The target is a TonB C-terminal domain-containing protein from Roseomonas, and the sequence used here may be just one domain of it.

Target sequence: MRRHALALLALLPFLPPAARAQDVPRDPSAQLIDTLIHHIAPCRGDVPVPPDAVLEFEVQVDAAGRVLAVRPAYRRPPMRQELRPLYEDLRRALFDPRCGPLPLSRPQILLLNRSILVFYGSALRRS

The binder is a nanobody of 125 residues that starts as: EVQLVESGGGLVEAGGSLRLSCVASGLTLSSHNMAWFRQVPGQEREFVSHIIWGSGSTYYADSVKGRFTISRDNAKNAMYLQMNELKPDDTAVYYCAANLHPGLIIPDDEFYAFWGQGTQVTVSS

Predicted structure:
Amino acid sequence: MRRHALALLALLPFLPPAARAQDVPRDPSAQLIDTLIHHIAPCRGDVPVPPDAVLEFEVQVDAAGRVLAVRPAYRRPPMRQELRPLYEDLRRALFDPRCGPLPLSRPQILLLNRSILVFYGSALRRS
Amino acid sequence: EVQLVESGGGLVEAGGSLRLSCVASGLTLSSHNMAWFRQVPGQEREFVSHIIWGSGSTYYADSVKGRFTISRDNAKNAMYLQMNELKPDDTAVYYCAANLHPGLIIPDDEFYAFWGQGTQVTVSS
Repeated sequence: MRRHALALLALLPFLPPAARAQDVPRDPSAQLIDTLIHHIAPCRGDVPVPPDAVLEFEVQVDAAGRVLAVRPAYRRPPMRQELRPLYEDLRRALFDPRCGPLPLSRPQILLLNRSILVFYGSALRRS
Repeated sequence: EVQLVESGGGLVEAGGSLRLSCVASGLTLSSHNMAWFRQVPGQEREFVSHIIWGSGSTYYADSVKGRFTISRDNAKNAMYLQMNELKPDDTAVYYCAANLHPGLIIPDDEFYAFWGQGTQVTVSS
């Protein structure tokens, strides 16, 4: 048990079926972003979404997935002025009690709390 | 296949400047998290700088703010790091890194899937 099973399972993706799906790398950022976009969609207003929009947020959540803070990420250059209505709409939706708490796993909460969240206009328009 | 190729490293005196380049193939920079990391042997990799291609947004580690400038060239599918006012503490191997999924900016190297081979920067006192 201690010398072979755990280490070999982590490194050998072509091995037995029971280990294969759990060992496949996943992109936590894509799953996290898709989860957030779909979850907050009912709380969003009727605000235009330019297809070329790129919006960066610092979002802090507690261990239950409740939103504690939403701030624009520090960046250069500053956010384009035409994106400010969309930014405010997304911020409101993230804070809306009808859409809280966010349905994130503990690893996703830890990742979100130390990352800059990026919403793309093309992804927002599909939701 | 994705390839990231760094160049422009070398030996420079403290206070000097270097410009690093990262050229990508098999990957379009405009849809990815692209970053510079650096590593001193025996230490963990350290985040240096990030650029979001679409917005032009740039992010820097506190240790390099005001001295380093990240930039991009769409026509060449390239990213650059202009390093000014170099200090001996900036001595490291510098890596270009990419993730396929642009939805988060993550300052941790464990979330980057593609790496260049690195270019050595040595700053002498």

The site centres on the target's stretch from I116 to Y120, whose backbone pairs with the nanobody's CDR3 loop. On one side, target V54, E56 and the loop from A73 to R76 meet CDR2. On the other, target D27, P28, S29, L111 and R114 meet more of CDR3. Numbering runs sequentially along each chain and follows no antibody scheme. All structures and binding outcomes described here are computed predictions, not measurements.

## Variant 1: S55→G, L104→G, P107→Q

In the starting template, binder S55 rests against target V54 and hydrogen-bonds to E56. Binder L104 nestles among target S29, I33, L111, S115 and L117, while binder P107 only grazes target R114. With all three changed, the nanobody is less likely to bind, by the model, and the template stays. No reliable pose emerges. Stripping away the well-surrounded leucine is a plausible cause, but its effect cannot be separated from the others.

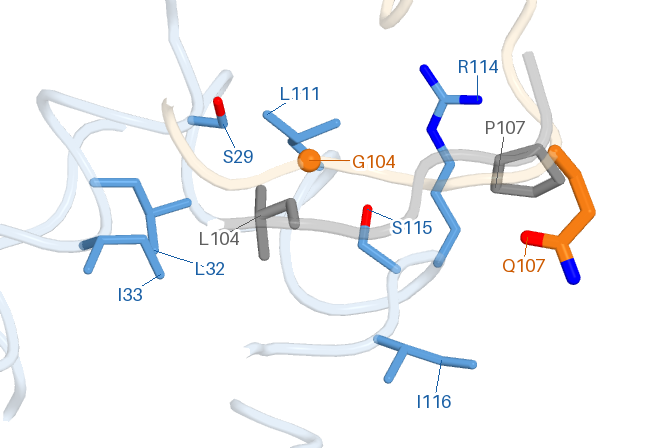
L104→G and P107→Q are overlaid on the earlier pose near target S29, I33, L111 and R114, with old side chains gray, new ones orange and target residues blue. These views use one predicted model apiece and draw its polar contacts as dashes; the text follows the consensus of the predictions, so the two can differ.

## Variant 2: W53→A, G56→D, T58→E

Binder W53 has no lasting contact, G56 brushes target R76, and binder T58 hydrogen-bonds to that arginine's backbone. The model finds this variant more likely to bind, so it becomes the template.

Binder E58 keeps the backbone pairing and adds a salt bridge to target R76, while binder D56 lies at the fringe of target R76 and P77. The backbone of binder A53 now bonds to target Y120, and binder Y59 bonds to target E56. In exchange, binder I52 leaves target E56, and binder H101 and P102 lose their hydrogen bonds. Added negative charge probably suits this arginine-bearing loop, though no single change can take the credit.

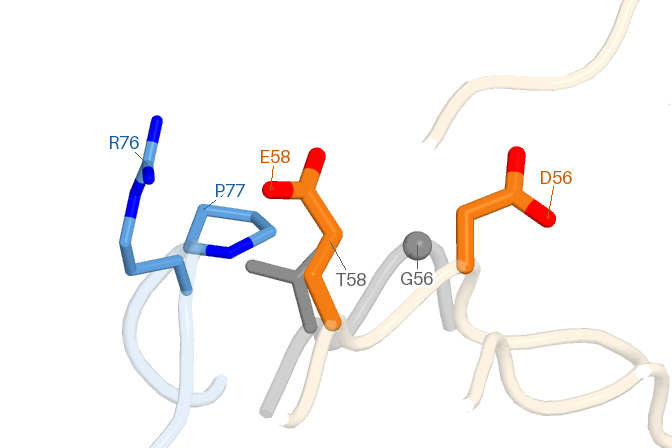
T58→E and G56→D are shown beside target R76 and P77.

## Variant 3: S57→D, G103→I, I106→T

Binder S57 hydrogen-bonds to target E56 and R75, binder G103 pairs with the backbone of target V118, and binder I106 leans on target L111. The combination is far less likely to bind, by the model, and is dropped. It yields no dependable pose to inspect. An aspartate could repel target E56, and a branched side chain at binder position 103 could crowd the paired backbones.

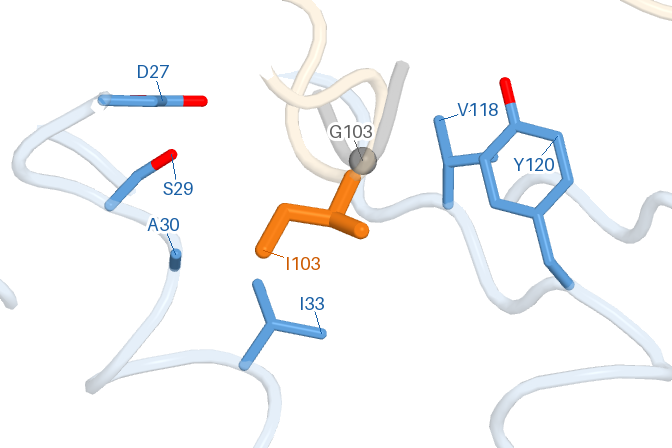
G103→I is shown among target S29, A30, I33, V118 and Y120.

## Variant 4: N99→R

Binder N99, in CDR3, makes no consistent contact with the target. Arginine here makes binding more likely in the model and is carried forward. It forms a salt bridge with target D27 and a hydrogen bond with target S29. The longer, positive side chain appears to reach polar partners that asparagine cannot.

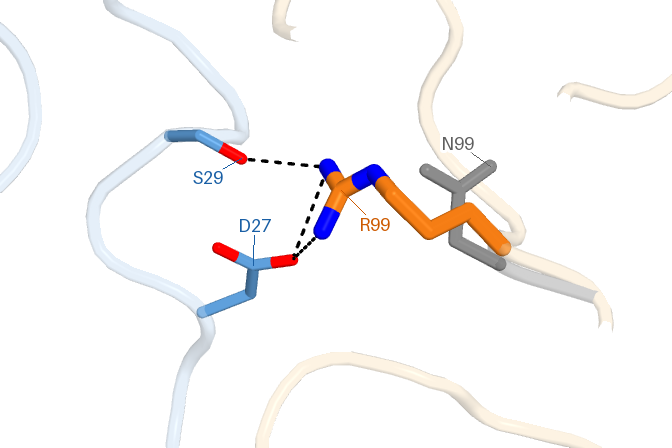
N99→R is shown near target D27 and S29, with the old binder overlaid on the new pose.

## Variant 5: E58→A, Y59→T, R99→Y

Binder E58 lies against target R76 and pairs with its backbone. Binder Y59 bonds to target E56 and spreads over A73, Y74, R75 and I116, while binder R99 holds target D27 and S29. By the model, replacing all three leaves the nanobody far less likely to bind, and the template stands.

Binder A58 retains the backbone bond, but T59 reaches only target I116, and binder Y99 finds no steady partner. Binder S55 and S57 also lose contacts, although binder I52 gains some with target V54 and Y120. Losing the aromatic surface and the salt bridge together probably explains much of the drop.

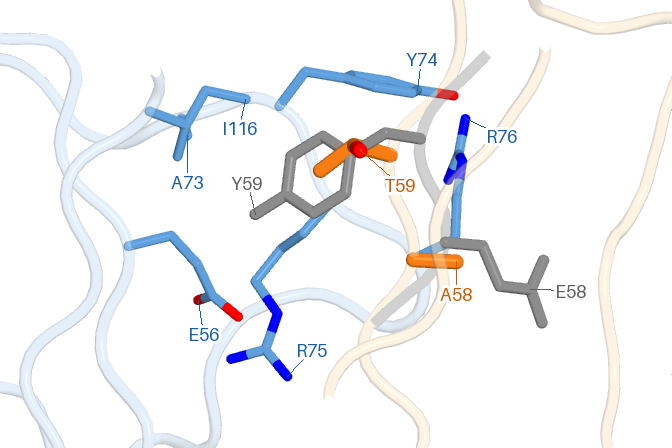
Y59→T and E58→A are shown with target E56, A73 to R76, and I116.

## Variant 6: I106→T

Binder I106, which touches target L111, now changes alone. The result is more likely to bind, by the model, and becomes the template. Threonine keeps that contact and adds a hydrogen bond to target S115, while binder L104 loses touch with target L117. A small branched side chain with a hydroxyl seems to suit this partly polar patch. Variant 3's loss therefore probably comes from its other changes.

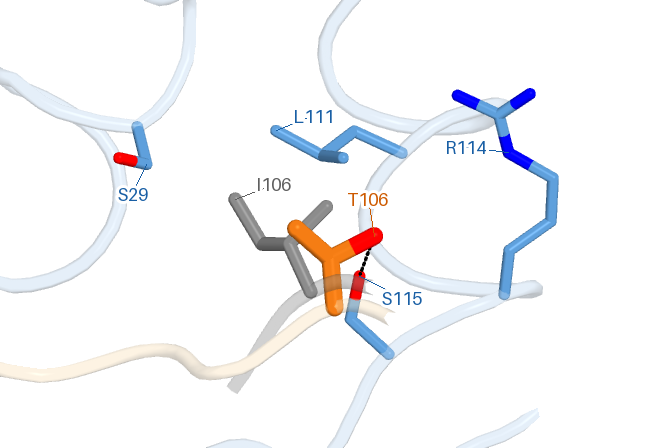
I106→T is shown with target S29, L111, R114 and S115.

## Variant 7: F111→I

The ring of binder F111 lies across target D27, P28 and L111. The model rates the isoleucine variant far less likely to bind, so phenylalanine stays. Of those partners, only D27 remains, and renewed contact between binder L104 and target L117 does not make up the difference. Hydrophobicity alone seems insufficient where a broad ring spans the target's loop and helix.

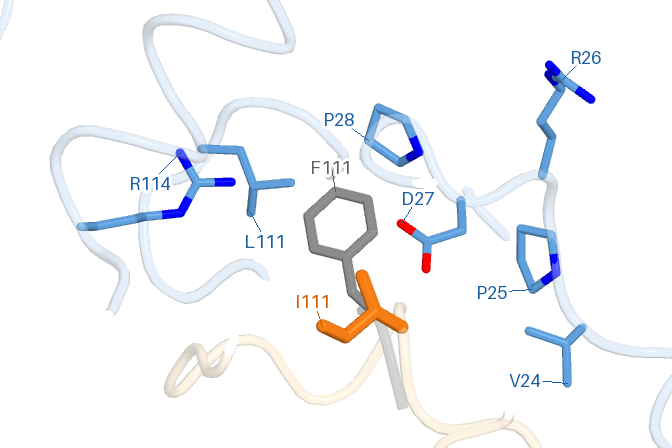
F111→I is shown near target V24 to P28, L111 and R114.

## Variant 8: D108→R

Binder D108 forms a salt bridge with target R114. Reversing its charge makes the nanobody less likely to bind, by the model, and the change is not kept. The new arginine still touches target R114, but two positive groups now sit close together, so repulsion presumably replaces attraction.

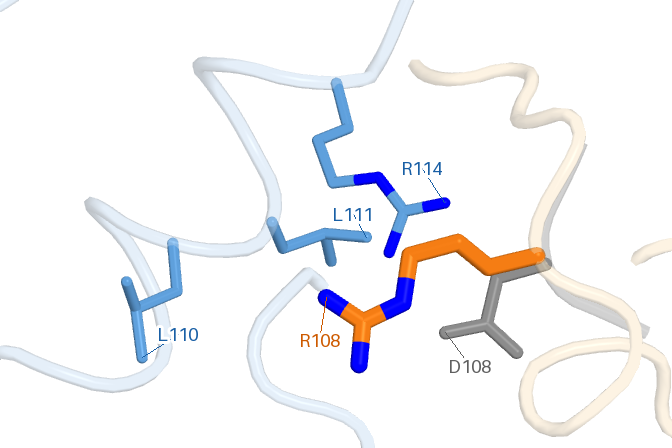
D108→R is shown beside target L110, L111 and R114.

## Variant 9: P102→I

Binder P102 sits against target Y120. With isoleucine, binding is less likely according to the model, and the template keeps proline. Isoleucine also touches target Y120, but the template's hydrogen bond from binder N33 to that tyrosine disappears. Proline's rigid ring may help keep this corner of the interface aligned.

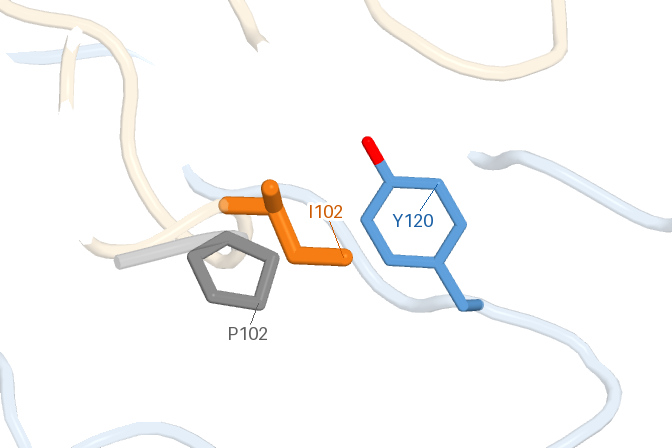
P102→I is shown next to target Y120.

## Variant 10: D56→G

This change restores the starting glycine in place of binder D56, which only skims target R76 and P77. The reversal is less likely to bind, by the model, so aspartate remains. Glycine still grazes target R76, but binder S55 loses its bond to target E56 and binder Y59 leaves target A73. Direct contacts at position 56 explain little. Aspartate may steady CDR2 or attract the target's arginines from a distance.

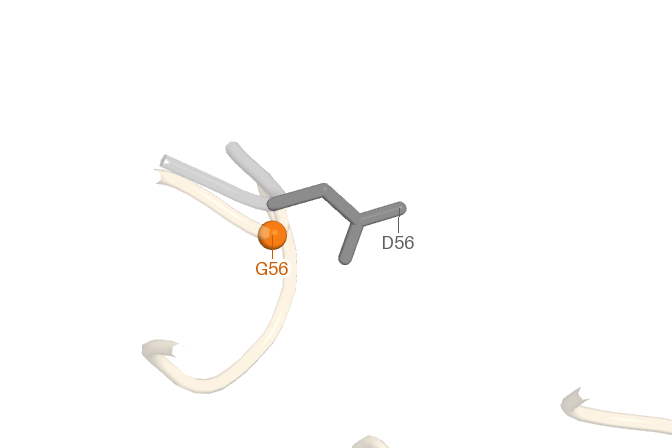
D56→G is shown with no target residue near enough to draw.

## Variant 11: D56→Y, Y59→K, R99→N

Binder D56 borders target R76 and P77, binder Y59 covers target E56, A73 to R75 and I116, and binder R99 engages target D27 and S29. In the model this variant is far less likely to bind, and it is set aside.

The nanobody shifts on the target. Its K59 has no stable contact, and its Y56 and N99 merely brush target R76 and D27, respectively. Hydrogen bonds from binder N33 and A53 to target Y120 vanish, as does the pairing of binder E58 with target R76. As in variant 5, positions 59 and 99 are the likely causes, in unknown proportions.

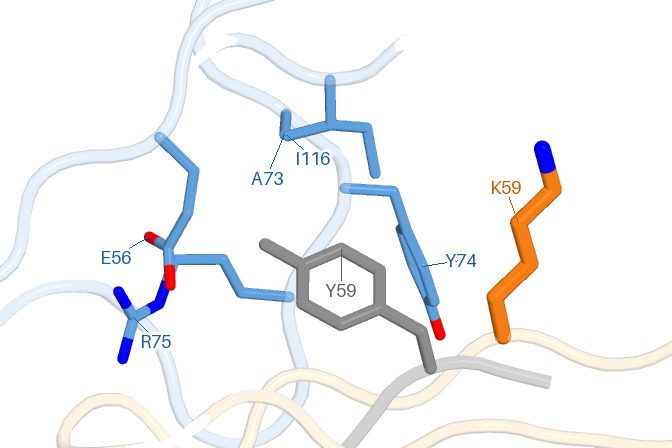
Y59→K is shown with target E56, A73, Y74, R75 and I116.

## Variant 12: G54→A, S57→Q, G103→L

Binder G54 lightly touches target V54, binder S57 bonds to target E56 and R75, and binder G103 pairs with target V118. Enlarging all three makes binding far less likely, by the model, and the template is unchanged. The pose is too uncertain to read contacts from. Crowding is a reasonable guess, but it cannot be assigned to one position.

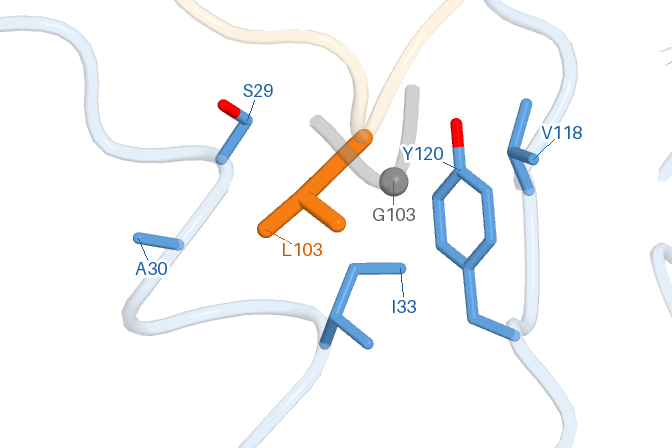
G103→L is shown among target S29, A30, I33, V118 and Y120.

## Variant 13: G103→I

Here binder G103, the backbone partner of target V118, is the only residue changed. The model judges the variant far less likely to bind, and glycine stays. Isoleucine preserves the backbone bond and gains contact with target A30 and I33. However, the hydrogen bonds from binder N33 to target Y120 and from binder T106 to target S115 are lost. The added bulk seems to push neighbouring contacts out of place.

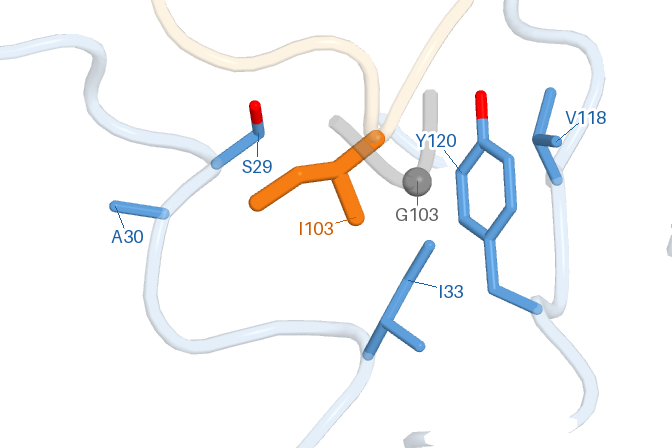
G103→I is shown with target S29, A30, I33, V118 and Y120.

## Variant 14: G103→A

Alanine adds a methyl group to binder G103, where it pairs with target V118. Even this is far less likely to bind, by the model, and is discarded. The backbone bond survives and alanine touches target S29 and I33, but binder T106 loses both target L111 and S115. Since small and large side chains both fare poorly, the loop probably depends on glycine's tight fit or backbone freedom.

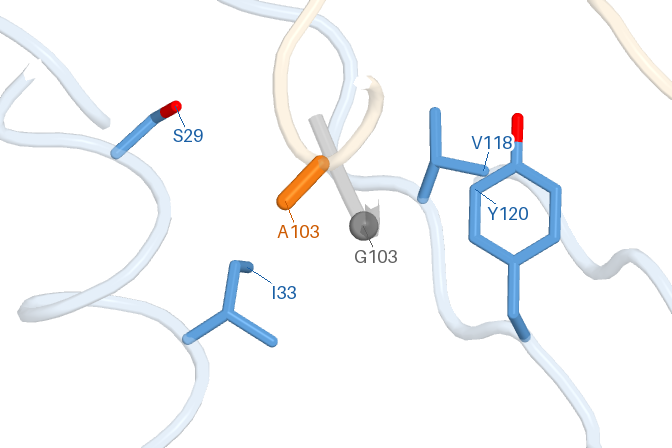
G103→A is shown with target S29, I33, V118 and Y120.

## Variant 15: Y112→G

Binder Y112 makes only glancing contact with target V24. Without its side chain, the nanobody is far less likely to bind in the model, so tyrosine is retained. No trustworthy pose results, and so light a contact does not explain the loss. The ring may support the shape of CDR3 from within the nanobody.

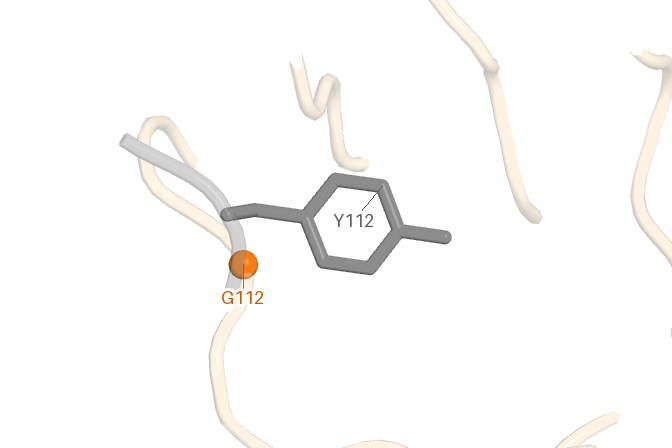
Y112→G is shown with no target residue close enough to include.

## Variant 16: S55→L

Binder S55 touches target V54 and hydrogen-bonds to target E56. By the model, leucine makes binding far less likely, and serine stays. Leucine still meets target V54 but has no hydroxyl for the bond. Elsewhere, binder S57, Y59 and T106 lose packing against target R75, A73 and L111, respectively. The missing bond and the extra bulk probably both contribute.

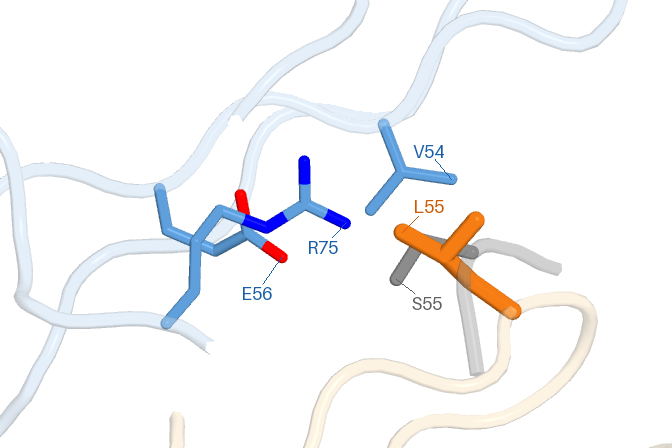
S55→L is shown beside target V54, E56 and R75.

## The resulting design and what the target favors

The best design is variant 6, which carries W53→A, G56→D, T58→E, N99→R and I106→T. By the model it is far more likely to bind than the starting nanobody, and its interface is predicted with confidence.

Final sequence: EVQLVESGGGLVEAGGSLRLSCVASGLTLSSHNMAWFRQVPGQEREFVSHIIAGSDSEYYADSVKGRFTISRDNAKNAMYLQMNELKPDDTAVYYCAARLHPGLITPDDEFYAFWGQGTQVTVSS

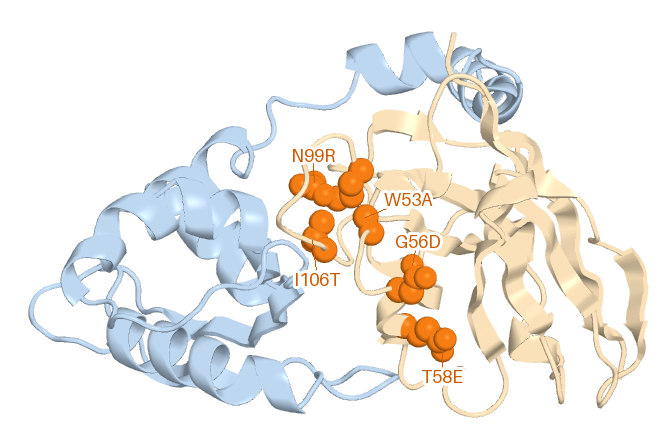
The whole final complex is shown with the target pale blue, the binder pale orange and the side chains that differ from the start as orange spheres.

The predictions favor a CDR3 whose backbone lies close along the target, with binder G103 and I105 bonded to target V118 and I116. Around that core they favor proline at binder position 102 against target Y120, threonine at 106 for target L111 and S115, and a broad ring at 111 over target D27, P28 and L111. Charges do best when complementary, with binder R99 facing target D27 and binder D108 facing target R114.

In CDR2, the predictions favor a small hydrogen-bonding side chain at 55 for target E56 and aspartate at 56 near target R76. Binder A53, S57, E58 and the aromatic Y59 also look worth keeping, as does L104 in CDR3, although these positions are changed only in combination with others.

The changes the predictions disfavor are a side chain at binder position 103, positive charge beside target R114, hydrophobic bulk at binder position 55, and loss of the rings of binder F111 or Y112. Light contact with the target does not mean a position is free to change, as binder D56 and Y112 both suggest.